Side-chain recognition between a minibinder and a DUF1918 protein

The target is a DUF1918 domain-containing protein from Actinomycetes.

Target sequence: MRAQVGHWIVVHGRTLDAPVREGRIDELLHADGSPPYLVHWLDDDRRSVVFPGPDATIVPQRPHAARSAPADGG

Starting binder sequence: SPEAEDERVIEVIRLLLEQLQQSPNAARVLRVLIPFADKKRKAAKTERLRRITGQVKEAAQRALATGEPVPEVVERVEGILRQ

Backbone model:
């Protein structure tokens, strides 16, 4: 598993209606992008060092990028 | 600012100490902490950060080599961070 700064970690809950936990990778702790990562969690605004488990995926962009305010053709 | 970068580095070290306390494999966490501290020492813009990261690297290396108990390693590194 390899990641870059600015990639996102998405942790799926144990139940279908459990919220997905999203975090931004703020820093690599190995130069080659191997785990662990410094992650900034959106839900509590806290950071932690994360060794991703099988319930986690890393994606290059936030899965819900459309949650930002829409541009008003300006 | 150099002082804001110092604080960010110190915070990451604290997060690694939290992981050290929670992990069943302390050696794995120490092997992450050592190169992190060394990289930040080499990049440090302040004498304070250079000293702190150098001392953290040395403490982590010694802990890995001697098998020092995790609570003692955490206490020693937390003392270094308070400089």
């Amino acid at each position: 598993m390899r990641a870059q700064v600015g990639h996102w970690i998405v942790v799926h809950g144990r139940t279908l209606d459990a919220p997905v936990r999203e975090g931004r990778i703020d820093e690599l702790l190995h130069a080659d992008g191997s785990p662990p990562y410094l992650v900034h969690w959106l839900d509590d605004d806290r950071r932690s060092v994360v060794f991703p488990g099988p319930d986690a995926t890393i994606v290059p962009q936030r899965p819900h990028a459309a949650r930002s305010a829409p541009a008003d053709g300006g | 600012s150099p002082e804001a970068e110092d604080e960010r580095v110190i915070e990451v070290i604290r997060l690694l100490l939290e992981q050290l306390q929670q992990s069943p494999n302390a050696a794995r966490v120490l092997r992450v902490l050592i190169p992190f501290a060394d990289k930040k020492r080499k990049a440090a813009k302040t004498e304070r950060l250079r000293r702190i990261t150098g001392q953290v690297k040395e403490a982590a290396q010694r802990a890995l080599a001697t098998g020092e108990p995790v609570p003692e390693v955490v206490e020693r590194v937390e003392g270094i961070l308070r400089q």

Every structure and every verdict on binding here comes from computation, not from experiment.

Round 1 makes the edit L15I in the binder's first helix, where Leu15 rests against the target's Arg47 and Ser48. The variant ranks far worse than the parent sequence, which is the starting design, and cannot be placed reliably on the target. Isoleucine matches leucine in size but branches closer to the backbone, so side-chain shape probably matters here.

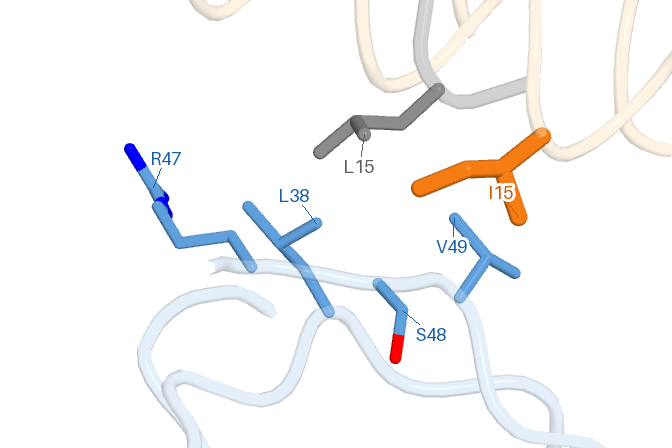
The L15I edit, with the old side chain in gray, the new one in orange, and target residues Leu38, Arg47, Ser48 and Val49 in blue. Only one of the repeated predictions is pictured each time, with dashes for its possible hydrogen bonds; the description keeps to bonds found in a majority of the models.

Round 2 combines L15Y, L16M and F36N. Binder Leu15 meets target Arg47 and Ser48, its neighbor Leu16 touches target Val49, and Phe36, on the binder's second helix, covers target Leu29. Predicted binding is greatly reduced, and no dependable complex emerges. Disturbing nonpolar contacts on both helices is a plausible cause, though the edits cannot be separated.

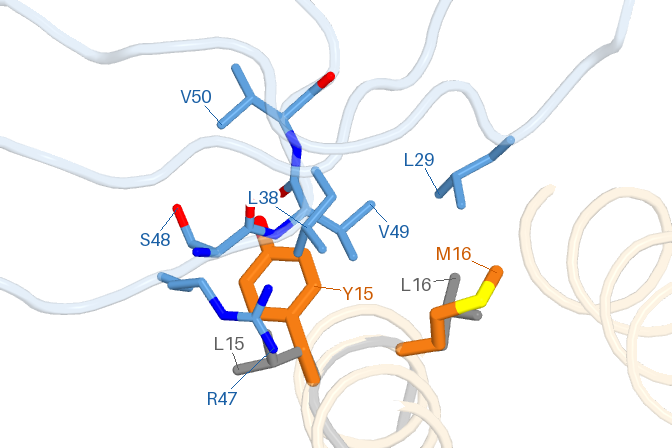
L15Y and L16M laid onto the parent's pose, near target Leu29, Arg47, Ser48 and Val49.

Round 3 brings L15Q, Q19I and F36D. Besides the leucine by target Arg47 and the phenylalanine on target Leu29, it replaces binder Gln19, which lies against target Val49 and Phe51. The set is predicted to weaken binding sharply, leaving the binder's position uncertain. Glutamine and aspartate are costly to bury without polar partners, which may contribute.

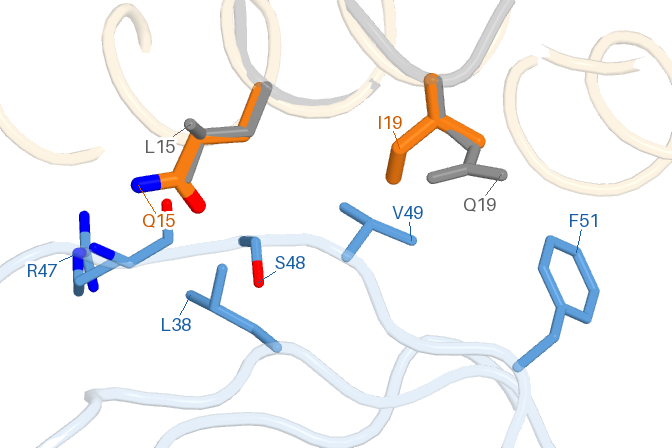
Q19I and L15Q superimposed on the parent's pose, with target Arg47, Ser48, Val49 and Phe51.

In round 4, L15V changes the contact with target Arg47 and Ser48, while R28M and V29L replace second-helix residues that lean on target Phe51. This variant ranks far worse, with no trustworthy bound arrangement. Valine is shorter than leucine and branches like isoleucine, so it may fit poorly, but the other edits could share the blame.

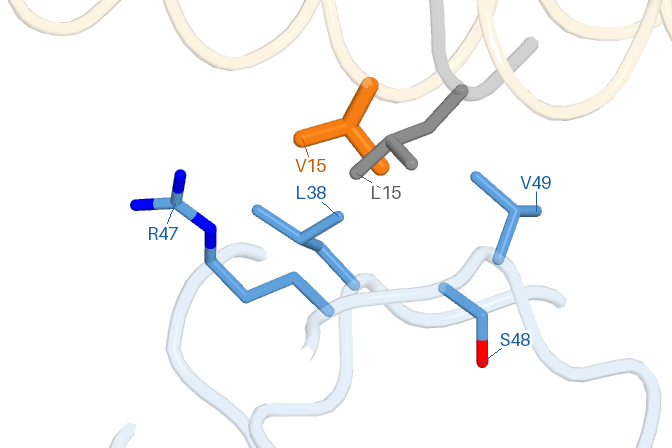
L15V beside target Leu38, Arg47, Ser48 and Val49.

Round 5 joins R8P, L15Y and R28E. Binder Arg8 only grazes target Arg47, which binder Leu15 contacts more fully, and binder Arg28 lies along target Phe51. Predicted binding is reduced, and the new contacts are unresolved. Proline may disturb the first helix, and either of the other edits may spoil packing. The contacts do not explain why the loss is milder than in round 2, which also contains L15Y.

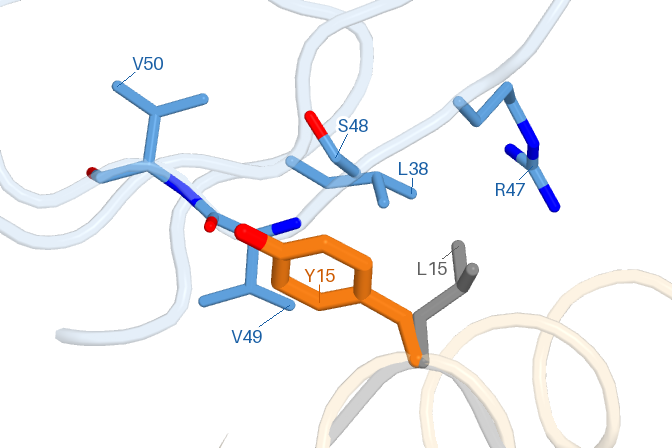
L15Y overlaid on the parent's pose, among target Leu38, Arg47, Ser48, Val49 and Val50.

Round 6 makes the single edit L15R, at the leucine facing target Arg47 and Ser48. It ranks far below the parent sequence and yields no credible placement. A long, positively charged side chain next to the target's own arginine would be expected to add repulsion while giving up a compact nonpolar contact.

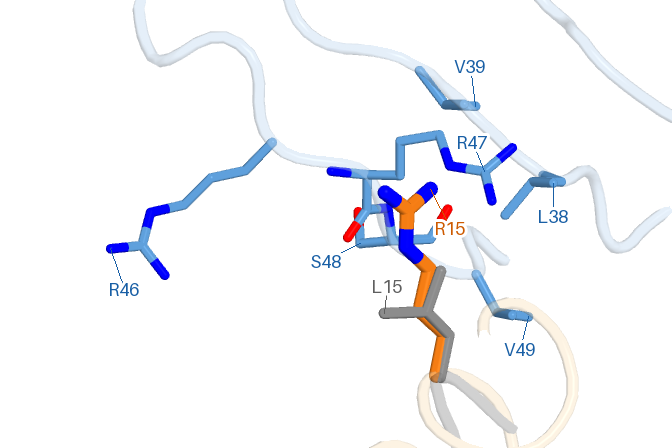
L15R laid onto the parent's pose, near target Leu38, Arg46, Arg47, Ser48 and Val49.

Round 7 applies V12I, L15F and L16F. Binder Val12 brushes target Glu27, Leu29 and Leu38, while the two leucines cover the target stretch from Arg47 to Val49. A large drop in predicted binding follows, and the geometry of the complex is uncertain. All three edits remain hydrophobic but add volume, suggesting that this face of the helix has little spare room.

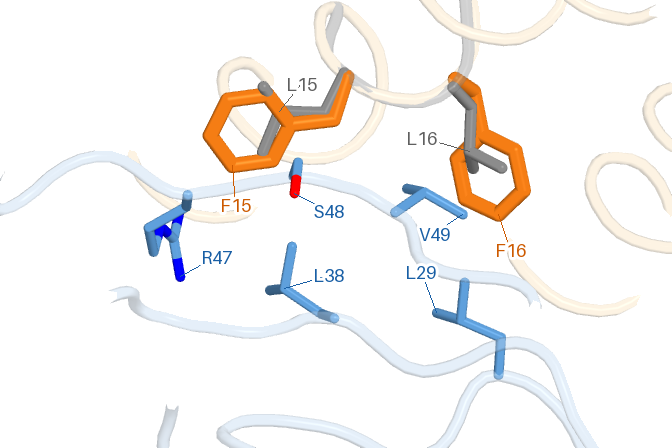
L15F and L16F set on the parent's pose, with target Leu29, Leu38, Arg47 and Val49.

Round 8 tests Q19W, replacing the glutamine that touches target Val49 and Phe51. The edit is predicted to weaken binding greatly, and no reliable contacts can be assigned. Although tryptophan is chemically compatible with those nonpolar neighbors, its rigid double ring is probably too large for the space.

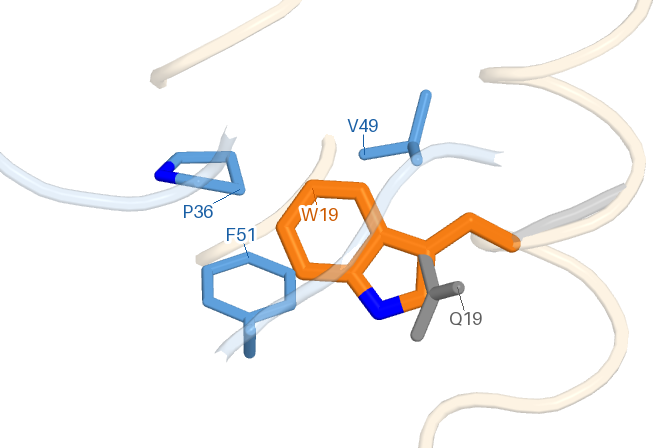
Q19W superimposed on the parent's pose, beside target Pro36, Val49 and Phe51.

Round 9 consists of R8Y, L16I and A26P. On the binder, Arg8 skims target Arg47, Leu16 sits against target Val49, and Ala26 has no lasting contact. Predicted binding is essentially unchanged, and the parent sequence stays. The new Tyr8 hydrogen-bonds to target Glu27 and rests on target Leu38, Ile16 meets target Leu29 in place of Val49, and Pro26 stays clear of the interface. Gains and losses may cancel, so a new hydrogen bond does not guarantee a better rank.

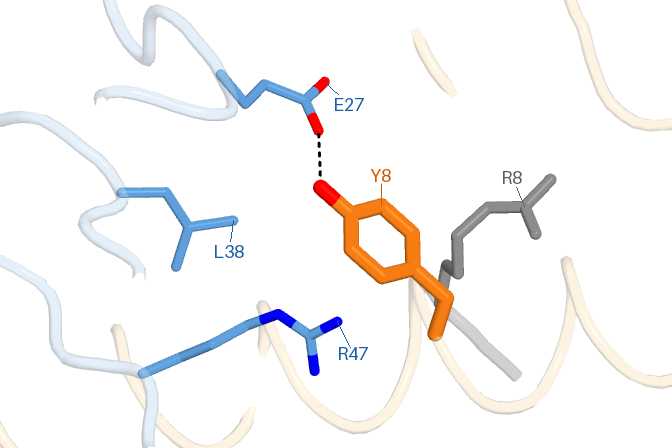
R8Y with target Glu27, Leu38 and Arg47.

Round 10 takes L15F alone, again replacing the leucine against target Arg47 and Ser48. The variant ranks far worse and has no well-defined bound position. This edit is therefore enough to cause a large loss without its companions from round 7. Together with L15I, it suggests that the site selects for leucine's shape as well as its nonpolar character.

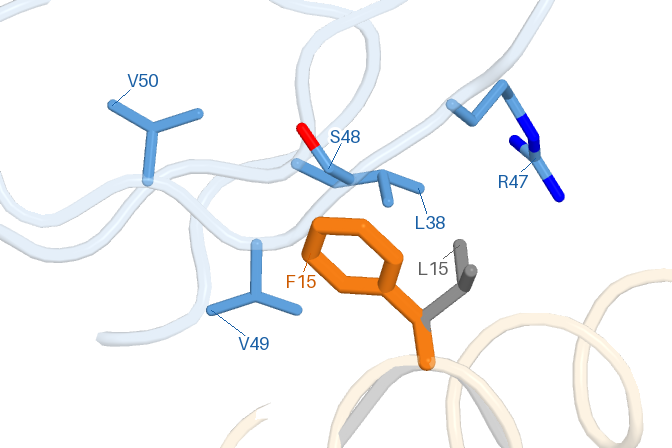
L15F overlaid on the parent's pose, near target Leu38, Arg47, Ser48, Val49 and Val50.

In round 11, L15T, L16D and V29Y alter the binder residues that touch target Arg47 and Ser48, Val49, and Phe51, respectively. Predicted binding falls steeply, and the binder cannot be positioned with confidence. Aspartate would bring a charge to a nonpolar contact, threonine lacks leucine's reach, and tyrosine may crowd the target's ring. Any of these could be responsible.

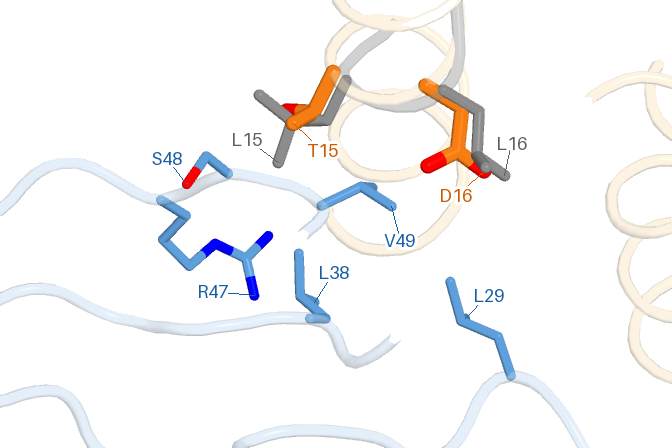
L15T and L16D laid onto the parent's pose, with target Leu29, Arg47, Ser48 and Val49.

Round 12 introduces V12P at the binder valine that lightly touches target Glu27, Leu29 and Leu38. It ranks worse, without a dependable model of the complex. Proline lacks the backbone hydrogen that a helix uses for hydrogen bonding, so it may distort the segment that presents binder Leu15 and Leu16.

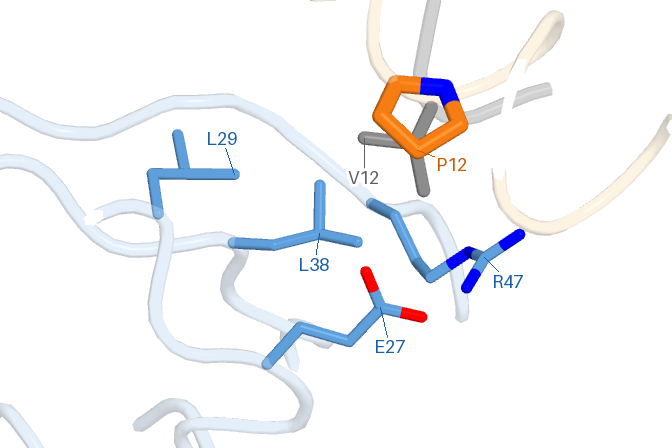
V12P beside target Glu27, Leu29, Leu38 and Arg47.

Round 13 groups V12R, Q22R and V32S. Binder Val12 just reaches target Glu27, Leu29 and Leu38, binder Gln22 makes no regular contact, and binder Val32 nestles against target Leu29 and Pro36. The combination is predicted to weaken binding markedly, and its interface remains undefined. Forcing arginine toward the target's leucines is a plausible cause, but this round does not isolate it.

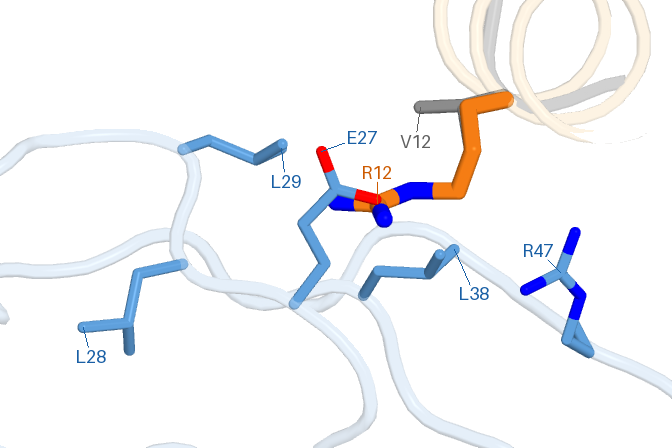
V12R set on the parent's pose, among target Glu27, Leu28, Leu29, Leu38 and Arg47.

Round 14 tests Q19A, at the glutamine lying against target Val49 and Phe51. The variant ranks far better and becomes the parent sequence. Binder Ala19 keeps the contact with Val49 and gives up Phe51, while binder Leu15 now also reaches target Leu38. A small, helix-favoring side chain probably lets the helix seat more closely and avoids burying a polar amide. The loss with tryptophan at the same position fits this picture of limited room.

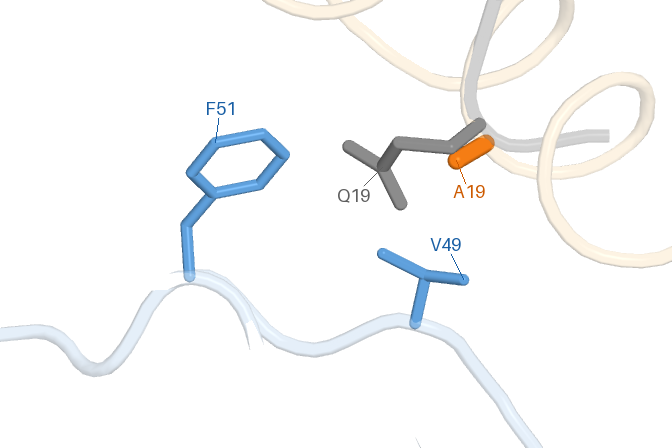
Q19A with target Val49 and Phe51.

Round 15 adds V32S, P35S and K39M along the binder's second helix. In the current parent sequence, Val32 touches target Leu29, Pro36 and Phe51, whereas Pro35 and Lys39 have no consistent partners on the target. Predicted binding is improved, and all three edits are carried forward with Q19A.

Binder Ser32 and Ser35 both lie against target His30 and hydrogen-bond to it. Ser32 also touches target Pro36, Ser35 hydrogen-bonds to the backbone of target Leu29, and binder Met39 stretches over target Leu29, His30 and Ala31. Elsewhere, binder Val12 settles on target Leu38, binder Leu16 reaches target Leu29, and the backbones of binder Phe36 and target Leu29 form a hydrogen bond. Small hydroxyl groups seem to suit the polar atoms of this target loop, and removing proline may relax the helix, but the credit belongs to the set. V32S is also present in round 13, where different companions give the opposite result.

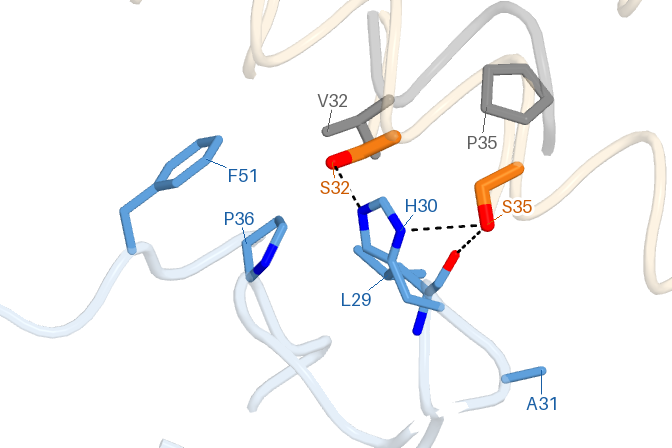
V32S and P35S beside target Leu29, His30, Ala31, Pro36 and Phe51.

Round 16 makes the edit P2D near the binder's amino terminus, where Pro2 does not engage the target. The variant ranks about level with the parent sequence and is not kept. Asp2 likewise finds no partner, and its distance from the interface probably explains the indifference.

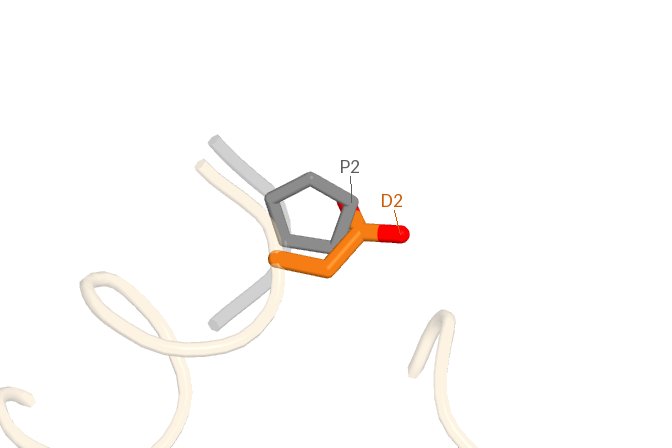
P2D, with no target residue near enough to be drawn.

Round 17 combines E11Y, F36Y and M39Y. Binder Glu11 glances off target Arg47, binder Phe36 holds target Leu29 through packing and a backbone hydrogen bond, and binder Met39 covers target Leu29, His30 and Ala31. Predicted binding is greatly reduced. Tyr11 now lies on Arg47, but Tyr36 loses the backbone hydrogen bond while still touching Leu29, and Tyr39 only brushes Leu29 and Ala31. Binder Ser32 also parts from target His30, and binder Val12 loses its packing against target Leu38. The larger side chains may push the binder off the loop, although no single tyrosine can be blamed.

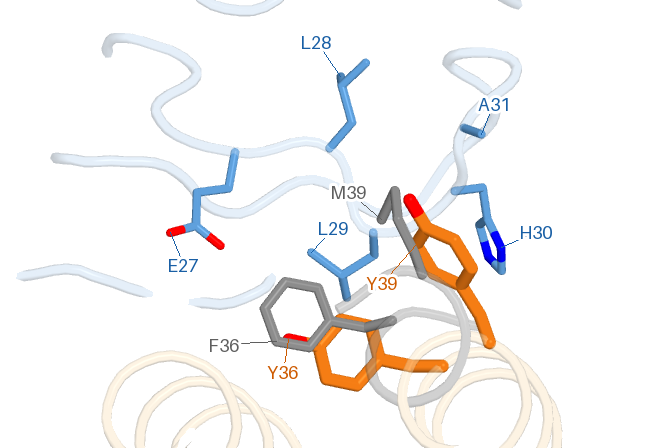
F36Y and M39Y with target Glu27, Leu28, Leu29, His30 and Ala31.

The best design overall carries Q19A, V32S, P35S and K39M. It ranks far better than the start, and its interface is predicted with confidence.

Final binder sequence: SPEAEDERVIEVIRLLLEALQQSPNAARVLRSLISFADMKRKAAKTERLRRITGQVKEAAQRALATGEPVPEVVERVEGILRQ

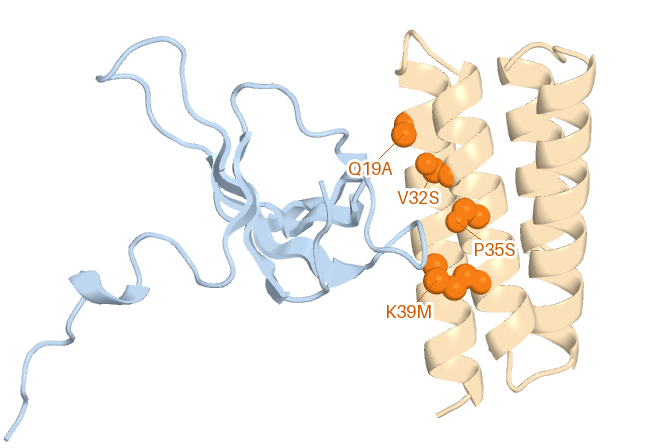
The whole final complex, with the target in pale blue, the binder in pale orange, and the side chains that differ from the start as orange spheres.

The predictions favor a binder whose first helix fits closely against target Leu29, Leu38, Arg47 and Val49 through Val12, Leu15, Leu16 and Ala19. Position 15 calls for leucine, since isoleucine, phenylalanine and arginine each rank far worse on their own in the starting design. Position 19 does best with a small side chain, and positions 12 and 16 appear to suit modest aliphatic ones.

On the second helix, the favored design keeps Arg28 and Val29 against target Phe51, Phe36 on target Leu29, and Lys40 in a salt bridge with target Glu27, although that lysine is never varied. Serines at 32 and 35 and a flexible methionine at 39 are favored as a group around target His30. The predictions argue against tryptophan at 19 and proline at 12. Less directly, because the evidence comes from combined edits, they also argue against charged residues at 12, 16 or 36 and against tyrosines at 36 and 39.